# Designing a minibinder against a bacterial zinc-transporting ATPase

## The starting design

The starting design was a 76-residue minibinder that laid two helices against a bacterial zinc-transporting ATPase, or a portion of it.

Target sequence: MTLRMFFCCLLFSGAVLAQQQSPEPPSRQAPEPALAPQPVVLRTDTIAVAGRCKHCKKRIEQTLRELEGVSQAEWDVASKRLVVTYDPERLNRRTIQERLAAVGHDTEEIPAPDDAYAKLPKCCRYRPQ

Starting binder: DNYLRRLVKRLRRQIYEVKRHYRPGSKEQRRNIRLIIENLILLYQIVEKRGGGSREAKELLRMIREALREARKILQ

Co-folded model of the target and the binder:
Amino acid sequence: MTLRMFFCCLLFSGAVLAQQQSPEPPSRQAPEPALAPQPVVLRTDTIAVAGRCKHCKKRIEQTLRELEGVSQAEWDVASKRLVVTYDPERLNRRTIQERLAAVGHDTEEIPAPDDAYAKLPKCCRYRPQ
Amino acid sequence: DNYLRRLVKRLRRQIYEVKRHYRPGSKEQRRNIRLIIENLILLYQIVEKRGGGSREAKELLRMIREALREARKILQ
């Protein structure tokens, strides 16, 4: 009886048990961006931005072109769409929307504060009322 | 305009950095050079559209064409 138990236990050596969902350590060196060249990669986004008129177009476009890292900004009065080209290492889609909201223009993800909107010229006020 | 000029100069320096850093003809070198070319082409279109034929725009367009020529040599 004891001999059979020892023989069965040896066959069940636990070599098979080691191993579930443990990701191996990523001990390889992480990319070292300081030594590898990182080309500039410009990004172009389309963002809905509220506005009414050619004065809004000028405000939106000038506000963004003053930002370091924006290469082009073009807002279409009819479609209410901003096409913006920028350096994602300097700013991002959210920062662009935050800046426009701060000067009174609702964006698709970030509304303008009421006090910033109230400072728009009357011809540029786009909210229903 | 000052920003676009600096960006063209930065991309031009990056051509030399990629050329030195990666083995000639490697997949990594070619990939990085193609990214630089894509950005230079985009900048060419932006300067052409915005510049209205100004002297500054014409100078930038020439700088971009030179950078494109340099980058394309690496891919040959």
């Amino acid at each position: 009886m004891t001999l059979r138990m020892f023989f069965c236990c040896l066959l069940f050596s636990g070599a098979v048990l080691a191993q579930q969902q443990s990701p191996e350590p990523p001990s390889r060196q992480a990319p070292e961006p300081a030594l590898a060249p990182q080309p500039v990669v410009l990004r172009t986004d389309t963002i809905a931005v509220a506005g009414r008129c050619k004065h809004c177009k000028k405000r939106i476009e000038q506000t963004l072109r003053e930002l370091e890292g924006v290469s082009q900004a073009e807002w279409d009065v009819a479609s209410k769409r901003l096409v913006v080209t920028y350096d994602p290492e300097r700013l991002n889609r959210r920062t662009i929307q935050e800046r426009l909201a701060a000067v009174g223009h609702d964006t698709e993800e970030i509304p303008a504060p009421d006090d910033a909107y109230a400072k728009l010229p009357k011809c540029c006020r786009y909210r229903p009322q | 305009d000052n920003y676009l000029r600096r960006l063209v100069k930065r991309l031009r320096r990056q051509i030399y950095e990629v050329k030195r850093h990666y083995r000639p003809g490697s997949k990594e070198q070619r990939r990085n050079i193609r990214l630089i070319i894509e950005n230079l082409i985009l900048l060419y279109q932006i300067v052409e559209k915005r510049g209205g034929g100004s002297r500054e725009a014409k100078e930038l367009l020439r700088m971009i064409r030179e950078a494109l020529r340099e980058a394309r040599k690496i891919l040959q």

All structures and binding outcomes here were computed, and none was measured.

Both helices lay along an extended stretch of the target, from Ala36 to Leu42. In helix 1, the binder's Gln14 hydrogen-bonded to the backbone of target Gln38 and Val40, while its Arg6 and Arg10 formed salt bridges with target Glu68 and Asp87. Helix 2 reached on to the target's strands, where binder Ile46 rested against Ser71, Gln72 and Thr85, and binder Lys49 paired with Glu74.

Each variant was made from, and compared with, the best design so far, called the template.

## Glutamine 14 to methionine

Introducing glutamine 14 to methionine was predicted to lower binding. Binder Gln14 had hydrogen-bonded to the target backbone and leaned on Pro39, whereas the variant could not be placed reliably. Methionine has no amide, so the loss of those bonds was a plausible cause.

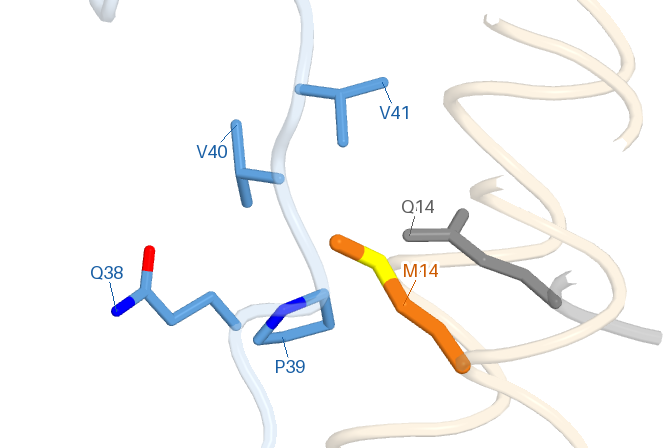
Glutamine 14 to methionine beside target Gln38 to Val41, with the old side chain gray, the new one orange and target residues blue. Throughout, dashed lines are the polar contacts of just the one model drawn; some don't hold up in repeat predictions, and the text doesn't count them.

## Arginine 6 to asparagine, leucine 11 to tryptophan, leucine 35 to alanine

For arginine 6 to asparagine, leucine 11 to tryptophan and leucine 35 to alanine together, the predicted verdict was unfavorable. In helix 1, Arg6 had paired with target Glu68 and Leu11 had touched target Val40; in helix 2, Leu35 had only grazed target Pro39 and Val41. No dependable arrangement emerged, and the effects of lost charge and altered bulk could not be separated.

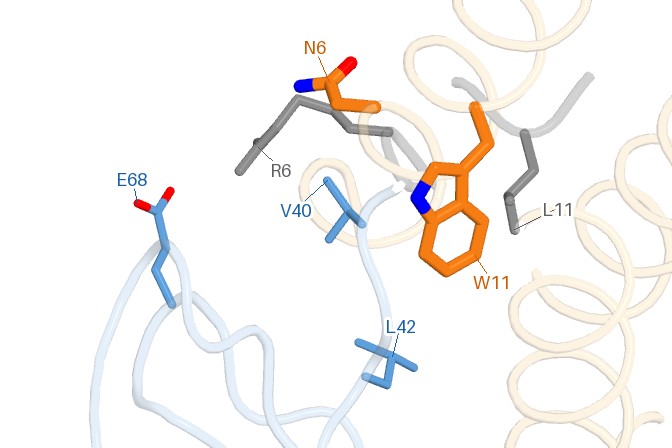
Leucine 11 to tryptophan and arginine 6 to asparagine, with target Val40, Leu42 and Glu68.

## Asparagine 32 to histidine, leucine 43 to tyrosine, arginine 50 to leucine

Binding was modelled for asparagine 32 to histidine, leucine 43 to tyrosine and arginine 50 to leucine, which together hurt it. These helix 2 residues had contacted target Pro39, Leu42, and Ser71 and Gln72, respectively. The variant's position on the target was uncertain, and no single edit could be blamed.

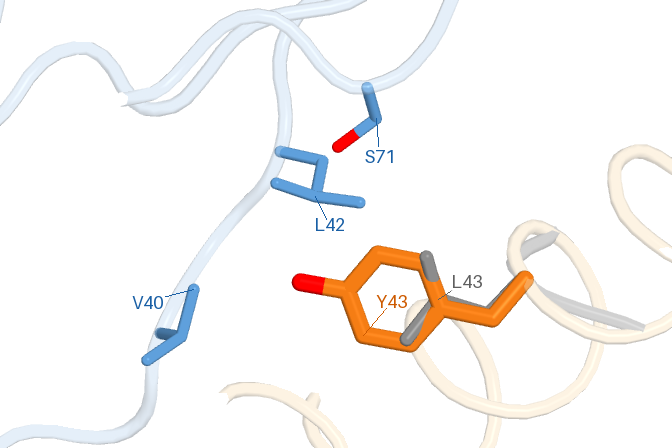
Leucine 43 to tyrosine, laid onto the template's pose, with target Val40, Leu42 and Ser71.

## Valine 18 to isoleucine, leucine 35 to isoleucine

With valine 18 to isoleucine and leucine 35 to isoleucine in place, the binder was predicted to outperform the template. Binder position 18, in helix 1, stayed against target Pro37, while position 35 went from a glancing touch to packing against target Pro39. Proline rings offer nonpolar surface, which the isoleucines may have covered more snugly. Both edits were carried forward, their separate contributions unknown.

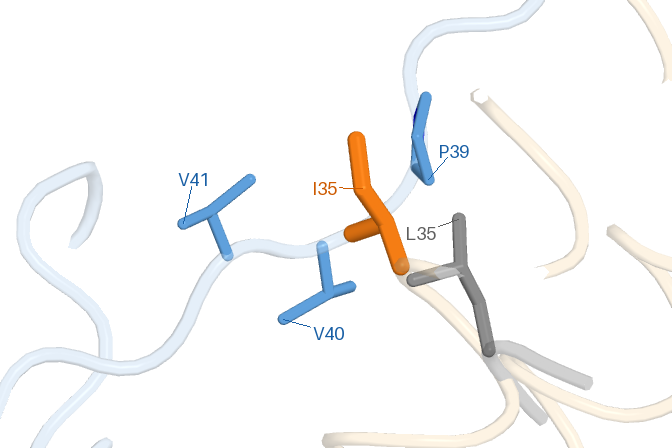
Leucine 35 to isoleucine, with target Pro39, Val40 and Val41.

## Glutamine 14 to glutamate, leucine 42 to phenylalanine, lysine 49 to arginine

Given glutamine 14 to glutamate, leucine 42 to phenylalanine and lysine 49 to arginine, the binder was expected to engage the target much less readily. The original residues had supplied backbone hydrogen bonds, contact with the target's own Leu42 and the salt bridge to target Glu74. No credible complex was obtained. Glutamate cannot donate hydrogen bonds as glutamine does, and phenylalanine needs more room than leucine, but neither explanation was tested alone.

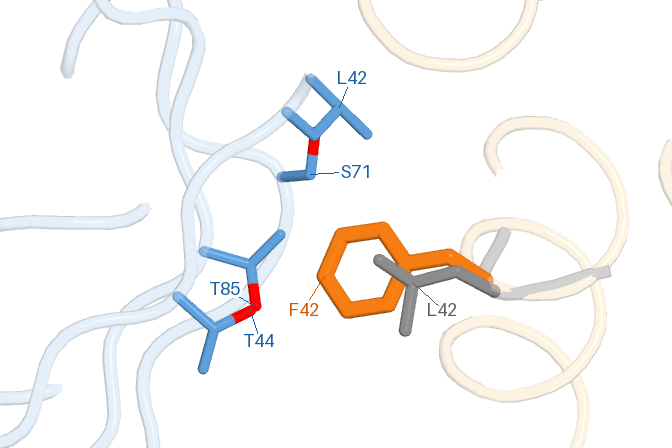
Leucine 42 to phenylalanine, laid onto the template's pose, with target Leu42, Thr44, Ser71 and Thr85.

## Histidine 21 to tyrosine

Introducing histidine 21 to tyrosine raised predicted binding. At the end of helix 1, histidine had rested on target Ala36 and Pro37. Tyrosine kept both and also reached target Leu35, suggesting that a larger ring covered more of this nonpolar patch. The edit joined the template.

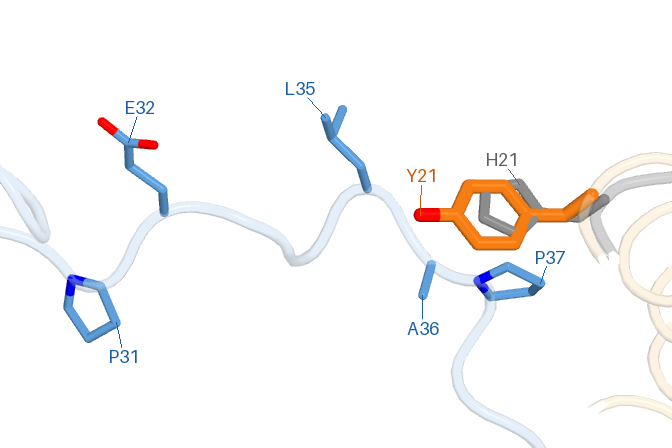
Histidine 21 to tyrosine, with target Pro31, Glu32, Leu35, Ala36 and Pro37.

## Asparagine 32 to methionine

Looking at asparagine 32 to methionine, the computed verdict was favorable. Both side chains lay against target Pro39, but flexible, nonpolar methionine probably suited the ring better than an amide did. The binder's loop residue Tyr22 also gained a hydrogen bond to the backbone of target Pro37. This edit was kept.

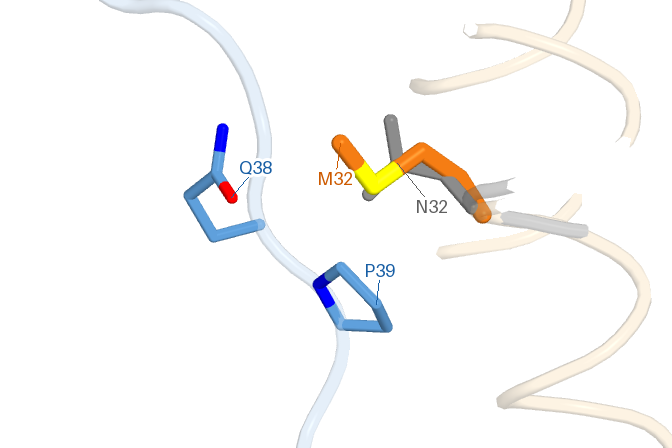
Asparagine 32 to methionine, with target Gln38 and Pro39.

## Lysine 49 to phenylalanine

Binding was evaluated for lysine 49 to phenylalanine, which hurt it in the prediction. The helix 2 salt bridge to target Glu74 gave way to simple packing against that residue. An uncharged ring was likely a poor partner for a carboxylate.

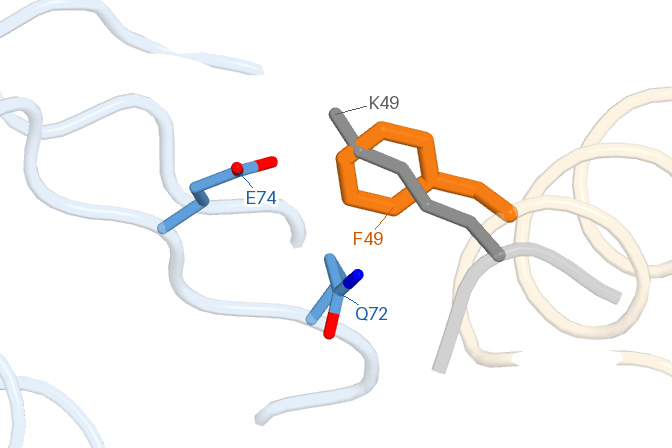
Lysine 49 to phenylalanine, with target Gln72 and Glu74.

## Leucine 4 to lysine, glutamine 14 to asparagine

With leucine 4 to lysine and glutamine 14 to asparagine, the binder was predicted to underperform the template. Binder Lys4 stayed against target Ser71 and added a hydrogen bond to its backbone. Binder Asn14 preserved the glutamine's bonds and also packed against target Val40, while binder Asn39 gained contacts with target Val41 and Leu42. These gains did not explain the decline.

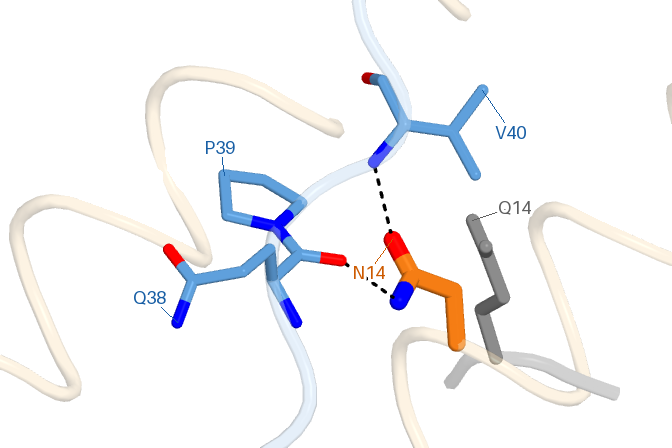
Glutamine 14 to asparagine, with target Gln38, Pro39 and Val40.

## Arginine 50 to glutamine

Carrying arginine 50 to glutamine, the binder was expected to bind less readily. In helix 2, Arg50 had hydrogen-bonded to the backbone of target Ser71 and touched Gln72 and the like-charged Arg65. Glutamine only brushed them. The edit removed a possible repulsion along with those contacts, so the contacts alone gave no clear explanation.

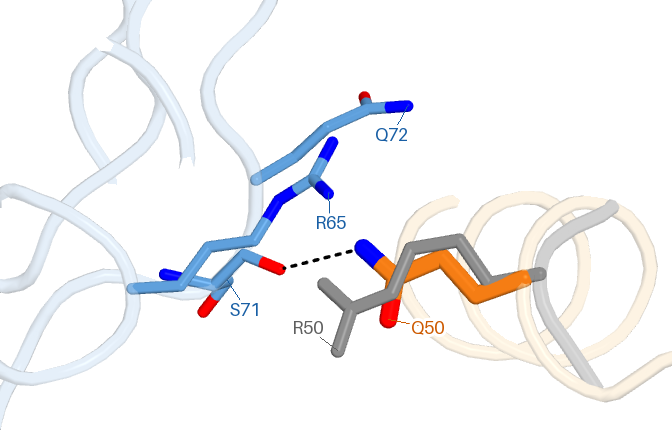
Arginine 50 to glutamine, with the old binder laid onto the new pose beside target Arg65, Ser71 and Gln72.

## Glutamine 14 to asparagine

Introducing glutamine 14 to asparagine alone left predicted binding about the same, and the template stood. The shorter amide still bonded to the backbone of target Gln38 and Val40, and packed against Pro39 and Val40. The amide thus seemed to matter more than its reach, and the earlier decline pointed toward binder Lys4, at least in that pairing.

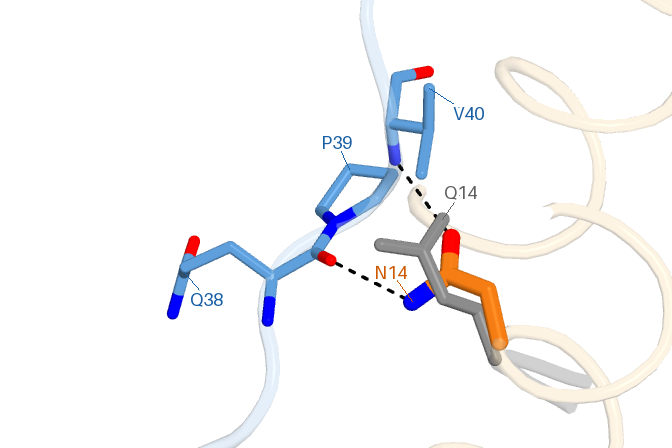
Glutamine 14 to asparagine, with target Gln38, Pro39 and Val40.

## Tyrosine 3 to threonine

For tyrosine 3 to threonine, the predicted verdict was strongly unfavorable. At the start of helix 1, tyrosine had spread over the target loop at Glu68, Gly69 and Val70. Threonine scarcely reached that loop. Glycine leaves its backbone exposed, and a broad ring probably covered it in a way the small side chain could not.

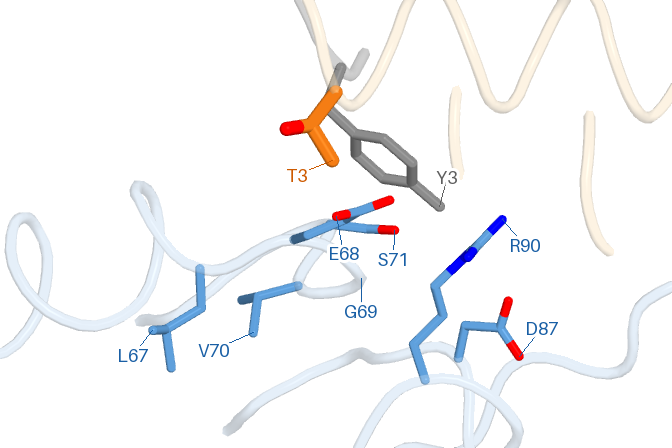
Tyrosine 3 to threonine, with target Leu67 to Ser71, Asp87 and Arg90.

## Arginine 6 to phenylalanine

Binding was modelled for arginine 6 to phenylalanine, which hurt it badly. The salt bridge to target Glu68 vanished, and the ring merely skimmed target Arg90. Elsewhere, binder Tyr22 lost its hydrogen bond, and binder Asn39 exchanged packing against target Leu42 for a bond to its backbone. The missing charge pair was the likeliest cause.

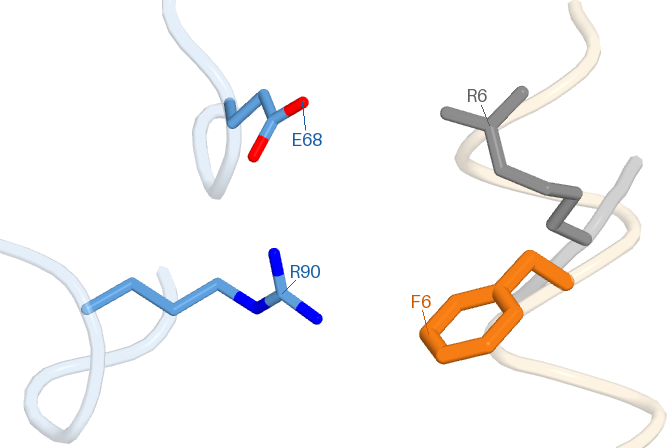
Arginine 6 to phenylalanine, with target Glu68 and Arg90.

## Isoleucine 46 to arginine

With isoleucine 46 to arginine in place, the binder fell far below the template in predicted binding. Isoleucine had sat against Gln72 on a target strand, whereas the variant found no trustworthy placement. A long, charged side chain may have fitted poorly where helix 2 met the strands.

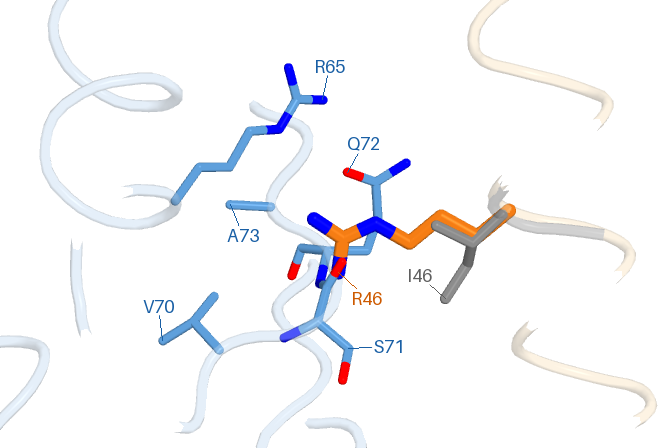
Isoleucine 46 to arginine, laid onto the template's pose, with target Arg65 and Val70 to Ala73.

## Glutamine 14 to asparagine, arginine 50 to glutamine

Given glutamine 14 to asparagine and arginine 50 to glutamine, the binder was expected to bind about as before, and neither edit was kept. Binder Asn14 retained the backbone bonds, while Gln50 again all but lost touch with target Arg65, Ser71 and Gln72. The contacts did not reveal why the cost of Gln50 alone disappeared here.

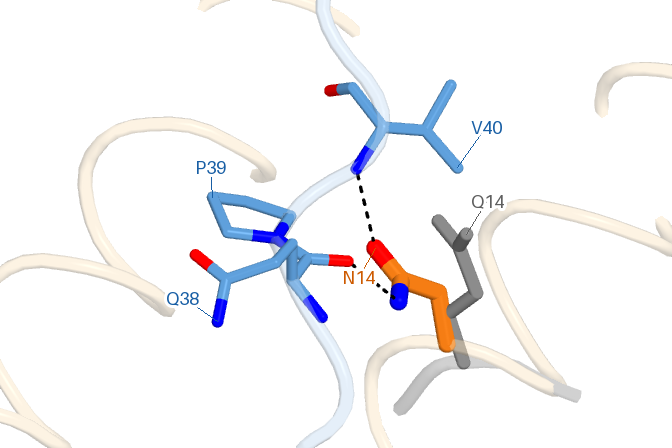
Glutamine 14 to asparagine, with target Gln38, Pro39 and Val40.

## Leucine 11 to phenylalanine, glutamine 14 to asparagine, isoleucine 36 to valine

Introducing leucine 11 to phenylalanine, glutamine 14 to asparagine and isoleucine 36 to valine greatly raised predicted binding. Binder Phe11 stayed against target Val40 and binder Val36 against target Pro39, while Asn14 kept the backbone bonds and added packing on Val40. Binder Arg10 gained a salt bridge to target Glu89 and no longer lay close to target Arg90. Binder Asn39 moved its backbone bond from target Val40 to Leu42, and its packing from Leu42 to Val41.

Because Asn14 alone had been neutral, the gain presumably needed one or both of the other edits, perhaps through a better joint fit around target Pro39 and Val40. All three were carried forward.

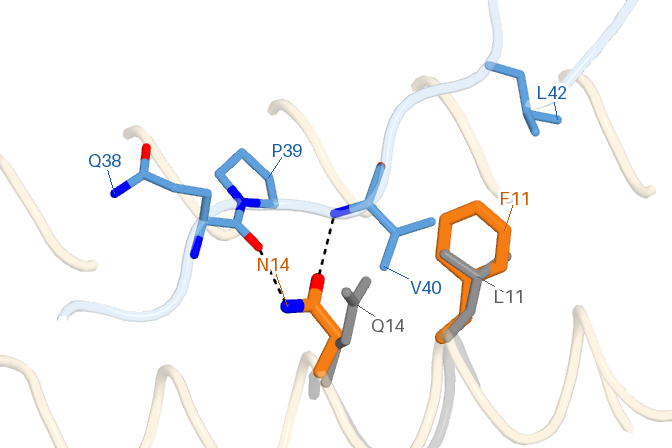
Glutamine 14 to asparagine and leucine 11 to phenylalanine, with target Gln38, Pro39, Val40 and Leu42.

## Arginine 50 to lysine

Looking at arginine 50 to lysine, the computed verdict was neutral, and the template stood. Lysine gave up the bond to target Ser71 and the packing on Gln72, staying only loosely near Arg65 and Ser71. Binder Tyr3 gained contact with target Glu68. The arginine's contacts appeared dispensable in this template.

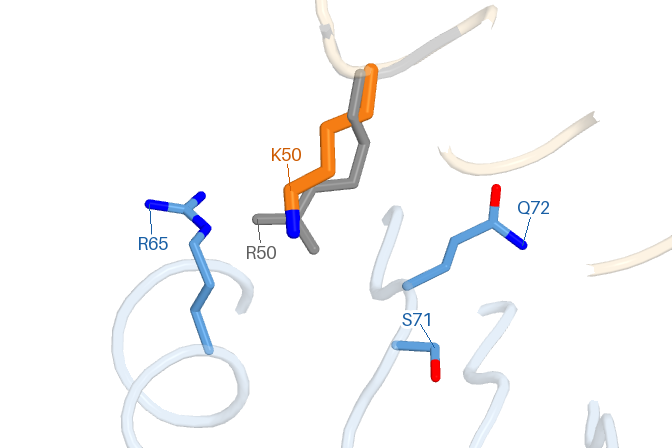
Arginine 50 to lysine, with target Arg65, Ser71 and Gln72.

## Arginine 50 to glycine

Binding was modelled for arginine 50 to glycine, which neither helped nor hurt, so arginine stayed. Glycine made no lasting contact with the target. Possibly the arginine's hydrogen bond and packing had been offset by repulsion from target Arg65.

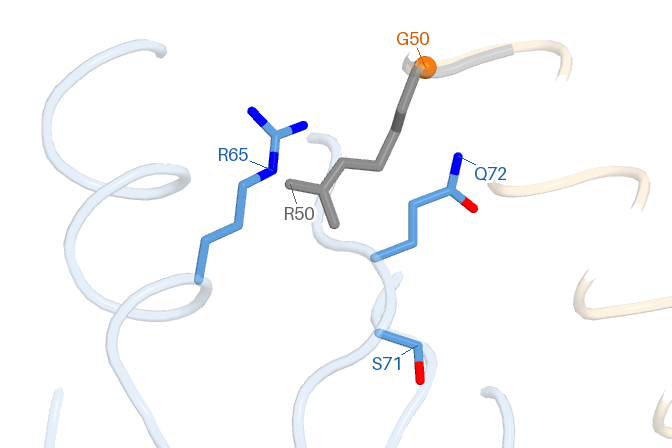
Arginine 50 to glycine, with target Arg65, Ser71 and Gln72.

## The final design

The best design carried Phe11, Asn14, Ile18, Tyr21, Met32, Ile35 and Val36. Its interface was confidently modelled, and its predicted binding far exceeded that of the start.

Final binder: DNYLRRLVKRFRRNIYEIKRYYRPGSKEQRRMIRIVIENLILLYQIVEKRGGGSREAKELLRMIREALREARKILQ

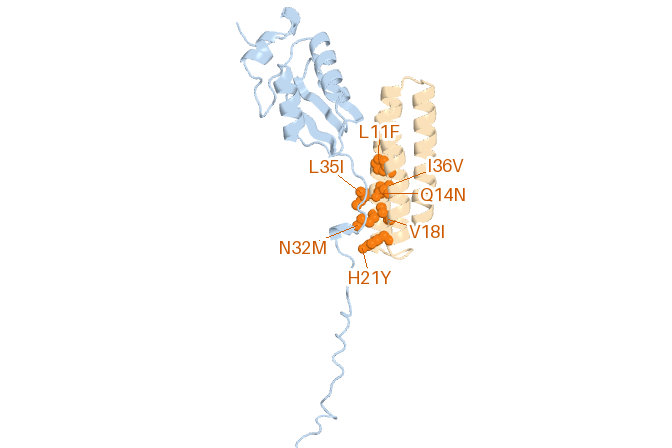
The final complex, with the target pale blue, the binder pale orange and side chains that differ from the start as orange spheres.

## What this target wants from a binder

The predictions favored nonpolar and aromatic cover along the target's proline-rich stretch: binder Ile18 and Tyr21 over Pro37, Met32, Ile35 and Val36 around Pro39, and Phe11 on Val40. Of these, only Tyr21 and Met32 were tested singly. They also favored an amide at binder position 14, either glutamine or asparagine, to bond to the target backbone.

Elsewhere, they favored keeping an aromatic ring at binder position 3 over target Gly69, a compact hydrophobic side chain at 46 against the strands, and Arg6 and Lys49 opposite target Glu68 and Glu74. Binder Arg10 and Asn39 also made polar contacts but were never varied, and position 50 was tolerant in the final template.

The edits to avoid, by these predictions, were those that shrank the ring at binder position 3, traded the charge at 6 or 49 for a nonpolar ring, removed the amide at 14, or put a long, charged side chain at 46.